# Nanobody swaps against an Ignicoccus AsnC-family regulator

The target is an AsnC-family transcriptional regulator from Ignicoccus, possibly just one domain of it. Its site combines a helical face with neighbouring strands and loops.

Target sequence: MARVYLLIKTESGMEEKVYQALKGLDYVSRVDIVTGPYDVIAIFEADSLSKIEDYILNKVRKSEGIRETTTLIALTA

The starting binder was a 123-residue nanobody: QVQLQESGGGLVQAGDSLRLSCAASGRTDSINAMGWFRQAPGKEREFVAASGSGPYYADSVKGRFTISRNNAKNTVYLQMNSLKPEDTAVYYCVAALSLLLIVLNPDGAAPYWGQGTQVTVSS

The predicted pose of the binder on its target:
């Protein structure tokens, strides 16, 4: 089991669009619009880290409205 | 602690090939991705290629450079073909738990870095 937290800063006004785009994706176990220095947090879970890597790099990274991401990999998963 | 040792750099002419190697030693059980960045004088460090679950390339090197790994030796290779003067740079090996850390967060504390090897391509 692998878990990755993506902390996302969106383009201005794009929080809801990014949230809706992410909540329908494979491997996403939770997504929230949040307060603080980030706008959206998404949690990815899969049976291997490599599945999450491939998916994020090829599909999520290119999503409209994402300005910046910070990646946290759970070591306790 | 992970230590990275690059080799294979040098001076070549445009159109030539070079193969870079980088061997990881130490606590390599925390390494699932390895790759390369480069930095030309006066420019920002830029991503070149990395291998994790599969290969991932910068657009500027696709079709000319090939990344591969020997997992038994904890070694990553960069085959550089059709070299151009603009490929001149110090090439840094990088290693991390995940390809994500290399590609998305290279400036963080998680990736390990080598000391670099010079590649010079003369016209």
């Amino acid at each position: 089991m692998a878990r990755v937290y993506l902390l996302i800063k969106t383009e201005s006004g794009m929080e809801e669009k990014v949230y809706q785009a992410l909540k329908g994706l494979d491997y996403v176990s939770r997504v929230d619009i949040v307060t603080g220095p980030y706008d959206v947090i998404a949690i990815f879970e899969a049976d291997s880290l490599s599945k999450i890597e491939d998916y994020i790099l090829n599909k999520v990274r290119k999503s409209e409205g994402i300005r910046e991401t910070t990646t946290l990999i759970a070591l306790t998963a | 602690q992970v230590q990275l040792q690059e080799s294979g750099g040098g001076l070549v002419q445009a159109g030539d090939s070079l193969r870079l190697s980088c061997a990881a030693s130490g606590r390599t059980d925390s390494i699932n991705a390895m790759g390369w960045f480069r930095q030309a004088p006066g420019k920002e460090r830029e991503f070149v290629a990395a291998s994790g679950s599969g290969p991932y390339y910068a657009d500027s090197v696709k079709g000319r450079f090939t990344i591969s790994r020997n997992n038994a030796k904890n070694t990553v290779y960069l085959q550089m073909n059709s070299l151009k003067p603009e490929d001149t740079a110090v090439y840094y090996c990088v290693a991390a738990l995940s390809l994500l850390l290399i590609v998305l967060n290279p400036d963080g504390a998680a990736p390990y870095w080598g000391q670099g090897t010079q590649v010079t391509v003369s016209s």

The site included target E53, I56 and L57 on the helical side, R61 in a loop, and T69, T70, T71 and I73 on a strand. The binder reached it through CDR2 and CDR3. Numbering runs sequentially along each chain, without an antibody scheme. All structures and binding effects here were predicted by computer, not measured in a laboratory.

Each mutant was made from the best design so far and compared with it. Swaps always refer to binder residues.

## 1. N105D

Binder N105, in CDR3, hydrogen-bonded to target T71, including its backbone. With N105D adopted, the binder was predicted to hold the target more tightly, and the swap was kept. Aspartate preserved those bonds and also settled against target T70 and T71. Its carboxylate, a strong hydrogen-bond acceptor, probably suited this threonine-rich strand.

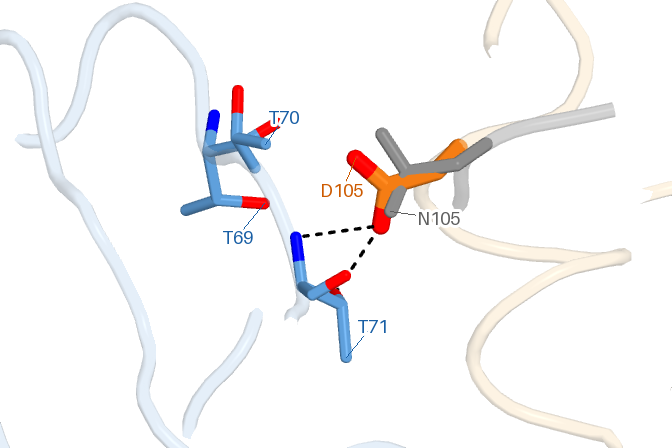
N105D beside target T69, T70 and T71, with the old side chain gray, the new one orange and target residues blue. These views use one predicted model apiece and draw its polar contacts as dashes; the description keeps to bonds found in a majority of the models.

## 2. V103A

Binder V103, in CDR3, rested against target L57. V103A sharply weakened predicted affinity and was discarded. The mutant could not be placed reliably on the target. Alanine may have been too short to cover the greasy leucine side chain.

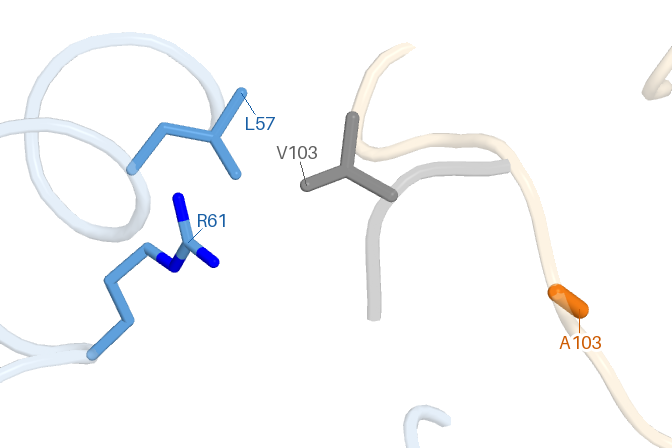
V103A laid onto the earlier design's pose, near target L57 and R61.

## 3. L97M

Binder L97, in CDR3, touched target I73. As modelled, L97M was a non-event for binding, so leucine stayed. The longer methionine reached target L75 as well as I73, but the added contact brought no clear benefit.

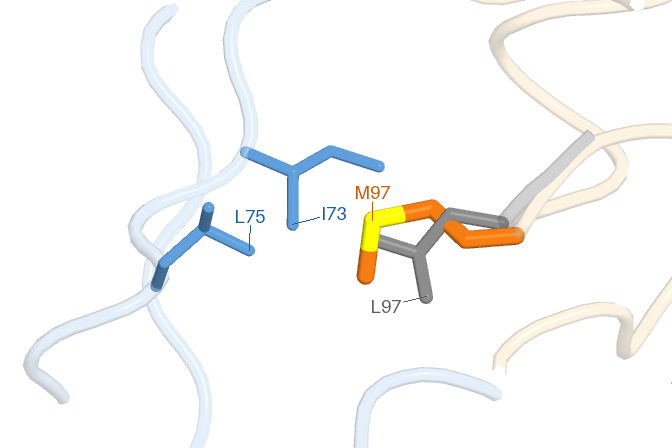
L97M beside target I73 and L75.

## 4. D29S

Binder D29, in CDR1, had no lasting contact with the target. With D29S in place, the binder was predicted to bind about as before, and the swap was not retained. Serine also stayed clear of the target, so the charge here probably mattered little.

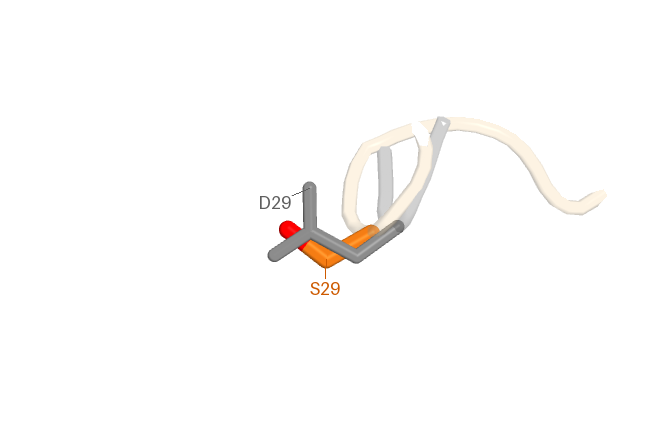
D29S, with no target residue close enough to draw.

## 5. P55T

Binder P55 sat in CDR2 without steadily touching the target. P55T improved predicted affinity and joined the best design so far. Threonine made no regular contact either, but binder S53 gained a hydrogen bond to target E53, and binder Y56 gained one to target N58. Removing the rigid proline may have let the loop position these neighbours better.

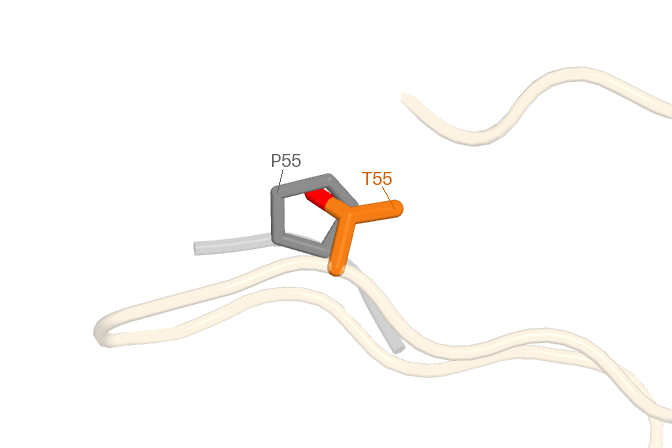
P55T, with no target residue within drawing range.

## 6. L100F

Binder L100, in CDR3, nestled among target V4, E53, I56, L57 and T71 in the starting complex. By the calculations, L100F was a large loss for binding, and it was rejected. No dependable binding arrangement emerged. Phenylalanine is hydrophobic too, so its broad, flat ring was probably a poor fit for this pocket between helix and strands.

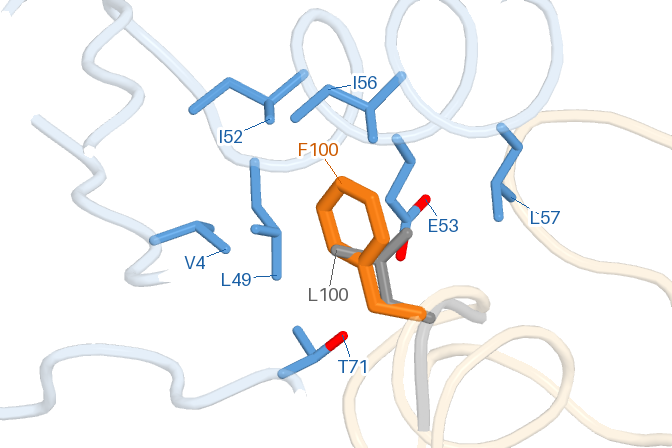
L100F among target V4, L49, I52, E53, I56, L57 and T71.

## 7. A110V

Binder A110, in CDR3, made no consistent target contact. Once A110V was introduced, the binder was expected to bind more tightly, and the swap was carried forward. Valine itself stayed off the target, but the loop's contacts shifted. Binder V103 met target R61, binder L104 met target T69, and binder D105 added a hydrogen bond to T69, while binder L101 left target I73. The bulkier side chain may have helped by reshaping CDR3.

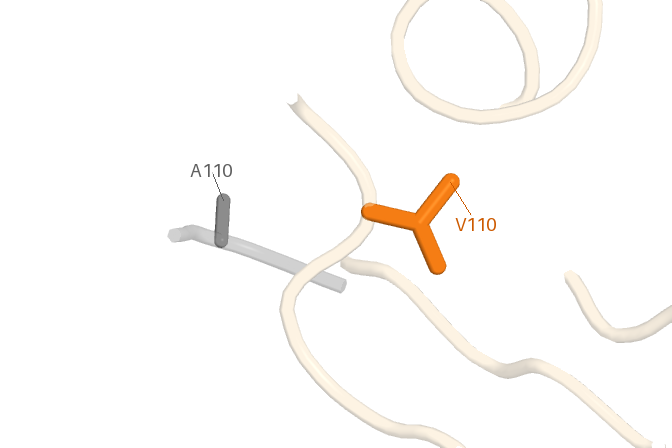
A110V with the old binder laid onto the new pose and no target residue close enough to draw.

## 8. L97M and D107P

Both positions lay in CDR3, where binder L97 touched target I73 and binder D107 had no regular partner. Together, L97M and D107P improved predicted affinity, and both were kept. Methionine again spanned target I73 and L75, while proline stayed out of the interface. Proline might have stiffened the loop usefully, given that L97M alone had been neutral. However, that test used an earlier design, and D107P was never tried alone, so the credit belonged to the pair.

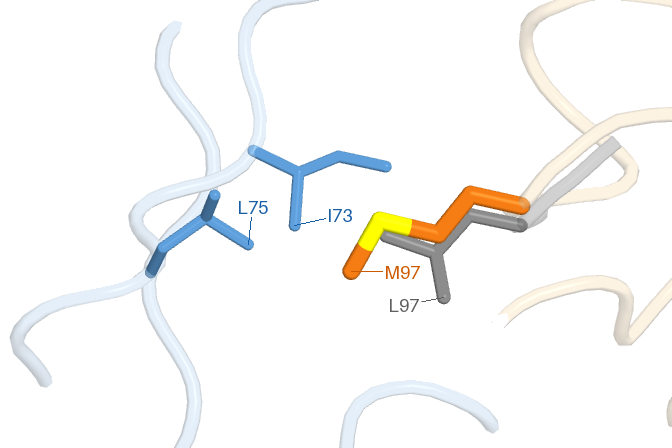
The L97M swap of this pair, beside target I73 and L75.

## 9. D105L

Binder D105 hydrogen-bonded to target T69, T71 and the T71 backbone, and lay against T70 and T71. In the predictions, D105L was a heavy loss for binding, so aspartate stayed. Leucine found no stable contact, and binder L104 slipped from target T69 to L57. A hydrocarbon side chain cannot form hydrogen bonds, which likely cost the loop its hold on the strand.

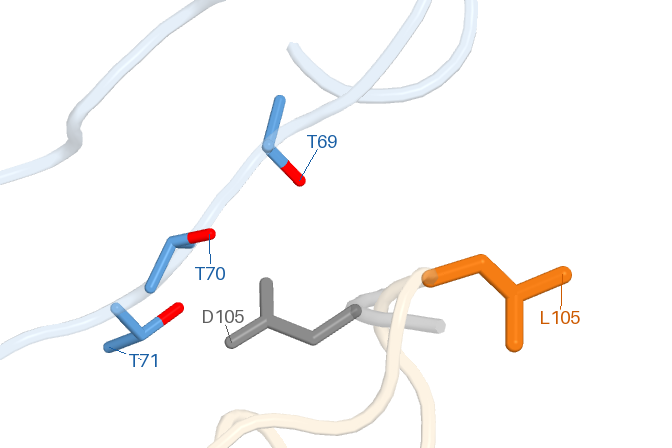
D105L beside target T69, T70 and T71.

## 10. L100K

Binder L100 was enclosed by target E53, I56, L57 and T71. With L100K, the binder was predicted to bind far more loosely, and the swap was dropped. Its placement on the target became uncertain. Although E53 offered an opposite charge nearby, lysine probably had to bury its charged tip in a largely nonpolar pocket.

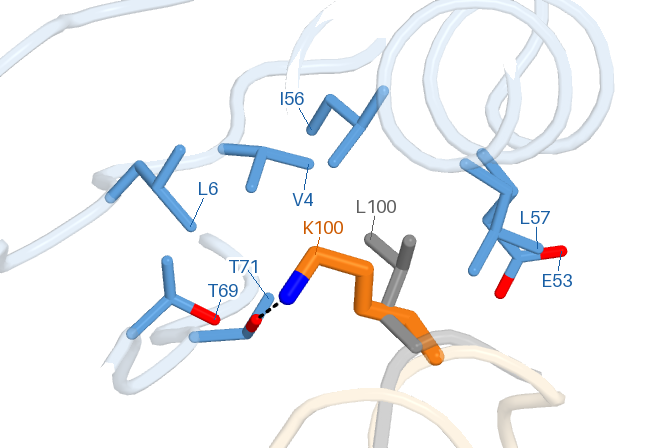
L100K among target V4, L6, E53, I56, L57, T69 and T71.

## 11. M97V and D105N

Binder M97 lay across target I73 and L75, while binder D105 gripped the strand from target T69 to T71. M97V with D105N greatly weakened computed affinity, and neither was retained. Valine only grazed target E53 and I73. Asparagine still touched target T71 and bonded to its backbone, but lost the other hydrogen bonds, and binder Y56 lost its bond to target N58. The result agreed with the earlier preference for aspartate, though either swap could have contributed.

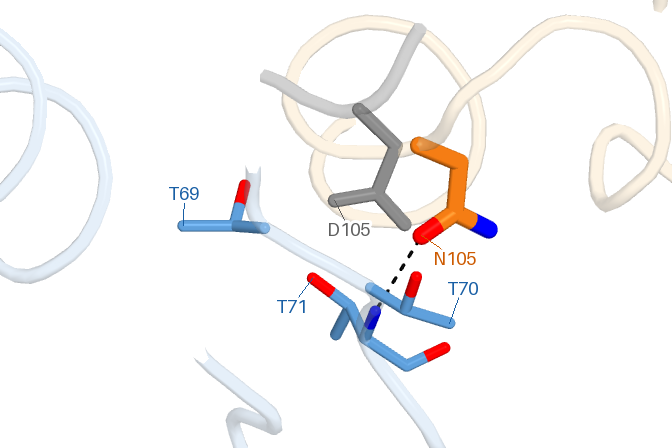
The D105N swap of this pair, beside target T69, T70 and T71.

## 12. S98D

Binder S98, in CDR3, hydrogen-bonded to target E53. As computed, S98D was a major loss for binding and was set aside. Aspartate pressed against target E53 and I73, putting two negative charges close together. Binder S53, Y56 and M97 also lost contacts. Trading a hydrogen-bond donor for a repelling charge probably unsettled the wider interface.

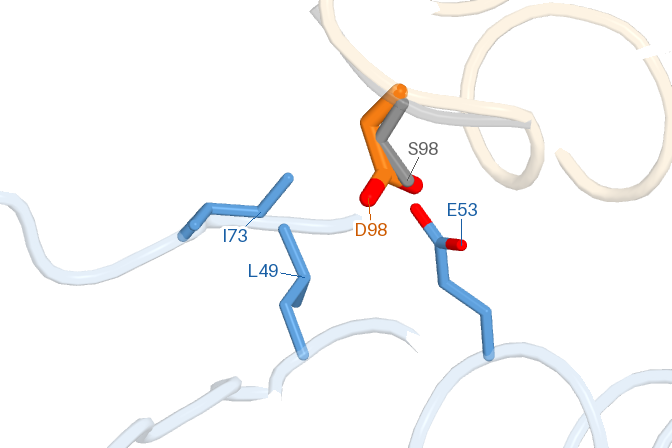
S98D near target L49, E53 and I73.

## 13. S53D and L99Y

Binder S53, in CDR2, touched target S50 and hydrogen-bonded to target E53. Binder L99, in CDR3, leaned on target L57 and bonded to E53 through its backbone. With S53D and L99Y together, predicted binding was much looser, and the pair was discarded.

The aspartate sat near the like charge of target E53. Tyrosine touched E53 and bonded to the target D54 backbone, but gave up both of leucine's interactions. Repulsion, lost packing or both could have been responsible, and this mutant alone could not separate them.

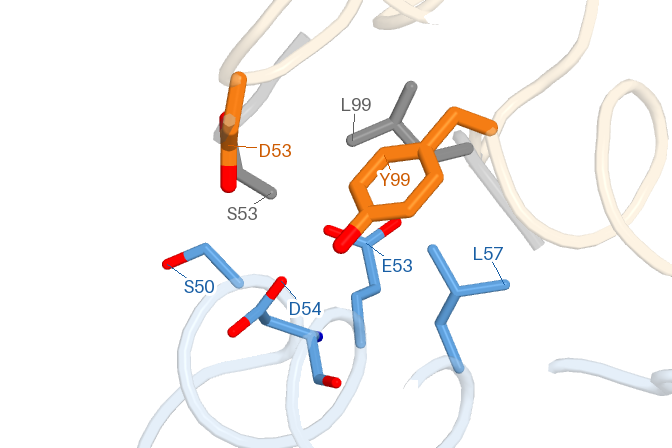
L99Y and S53D near target S50, E53, D54 and L57.

## 14. L100I

Binder L100 contacted target E53, I56, L57 and T71. L100I weakened predicted affinity, so leucine remained. Isoleucine stayed against target E53, I56 and T71 but no longer reached L57. The two side chains are the same size and branch at different points, suggesting that the pocket was sensitive to shape as well as greasiness.

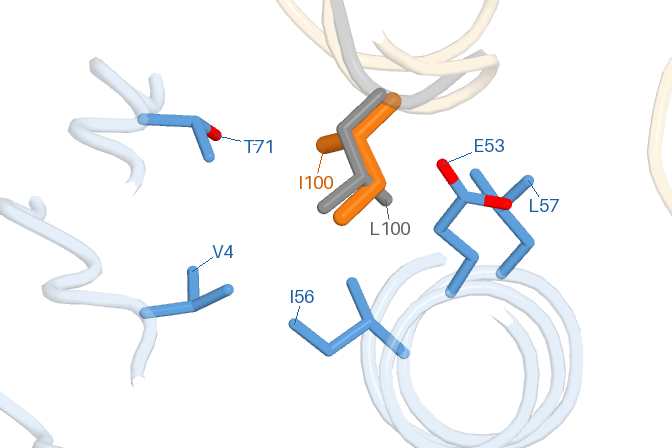
L100I among target V4, E53, I56, L57 and T71.

## 15. L100Y and D105Y

Binder L100 filled the pocket beside target I56 and L57, and binder D105 bonded to target T69 and T71. By prediction, L100Y with D105Y was a severe loss for binding, and both were rejected. The mutant had no trustworthy docked position. Large rings plausibly disturbed both the pocket and the strand bonds, but their separate effects were unknown.

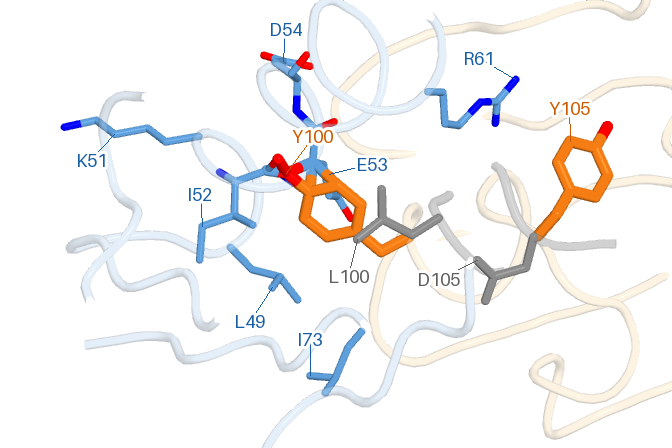
L100Y and D105Y, with target L49, K51, I52, E53, D54, R61 and I73 drawn.

## 16. L100R

Binder L100 sat between the target's helix and T71 on the strand. Once L100R was made, the binder was predicted to bind far more weakly, and the swap was not kept. How it would sit on the target was unresolved. Like lysine, arginine was probably too long and too polar for the space.

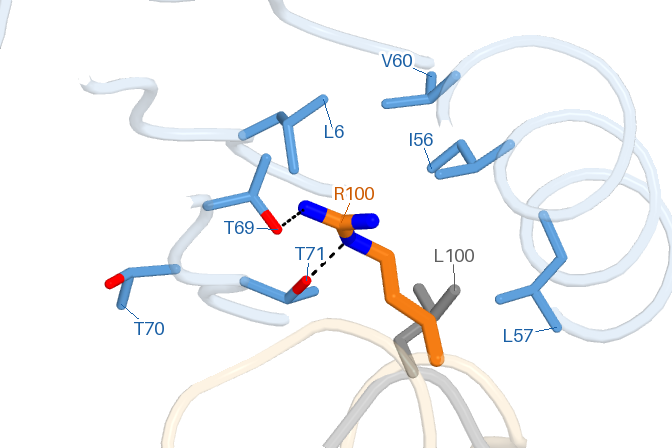
L100R among target L6, I56, L57, V60, T69, T70 and T71.

## 17. S53D

Binder S53 lay against target S50 and hydrogen-bonded to target E53. S53D alone left predicted affinity about as it was, and serine was retained. Aspartate came near the negative E53 but formed a hydrogen bond to target S50, which may have offset the repulsion. The large loss in mutant 13 therefore probably came from L99Y, alone or in combination with S53D.

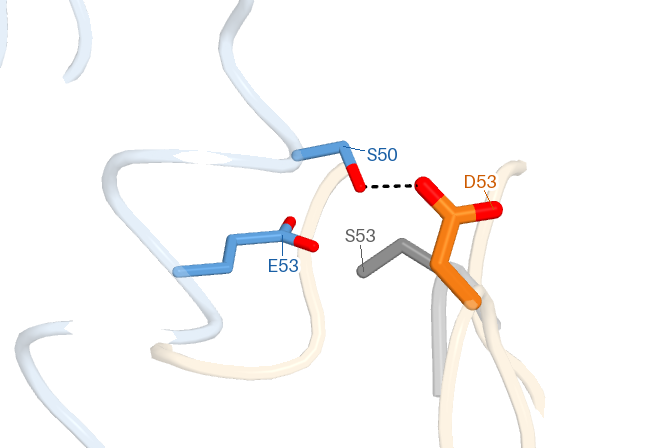
S53D beside target S50 and E53.

## 18. L100P

Binder L100 reached target E53, I56, L57 and T71. As modelled, L100P was a steep loss for binding and was discarded. No convincing complex was obtained. Proline was likely too short to fill the pocket, and its ring may also have distorted the CDR3 backbone.

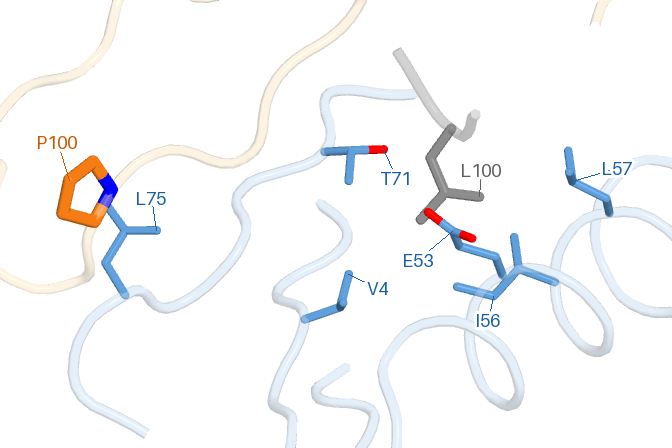
L100P laid onto the earlier design's pose, near target V4, E53, I56, L57, T71 and L75.

## 19. M97I

Binder M97 rested on target I73 and L75. With M97I in place, the binder was expected to bind much as before, so methionine stayed. Isoleucine merely brushed target L49, E53, I73 and L75. Close packing at this position thus seemed to add little.

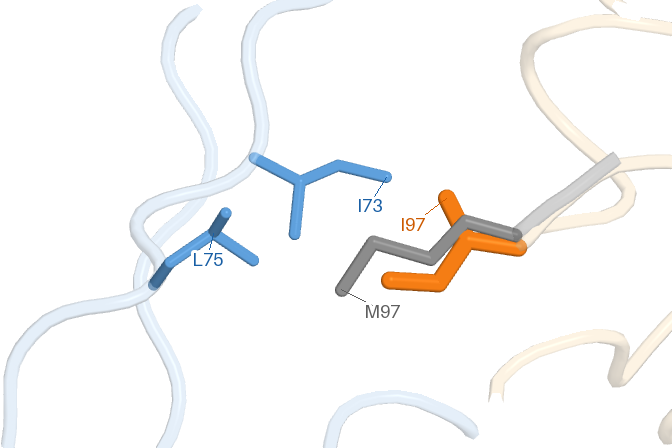
M97I beside target I73 and L75.

## The resulting design

The best design overall was mutant 8, which carried P55T, L97M, N105D, D107P and A110V. It was predicted to bind far better than the starting nanobody, and its interface was modelled with confidence.

Final sequence: QVQLQESGGGLVQAGDSLRLSCAASGRTDSINAMGWFRQAPGKEREFVAASGSGTYYADSVKGRFTISRNNAKNTVYLQMNSLKPEDTAVYYCVAAMSLLLIVLDPPGAVPYWGQGTQVTVSS

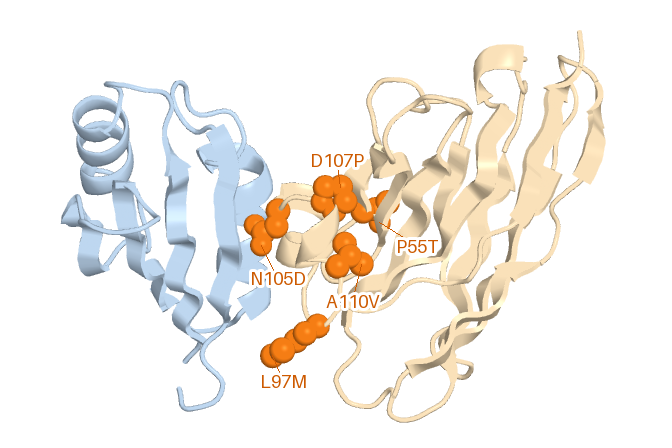
The whole final complex, with the target pale blue, the binder pale orange and side chains that differ from the start as orange spheres.

## What the predictions favored

The predictions favored a hydrophobic CDR3 core against the target's helix. Binder position 100 needed leucine for the pocket formed by target E53, I56, L57 and T71. Even isoleucine fell short, and aromatic, positively charged or proline replacements did far worse. Binder V103 covered target L57 and R61 and did not tolerate trimming to alanine. Binder L99 and L104 flanked this core, and the evidence leaned against tyrosine at 99.

Polar contacts were favored on both sides of the core. Aspartate at binder 105 suited target T69 and T71 better than asparagine or leucine. Binder 98 did best with serine, a small hydrogen-bond donor for target E53, and an acid there was one to avoid. An acid was tolerated at binder 53, where it could bond to target S50.

Binder 97 accepted leucine, methionine or isoleucine near target I73. Away from direct contact, the predictions favored threonine at binder 55, valine at 110 and, paired with M97, proline at 107, probably because they helped the loops present their contact residues.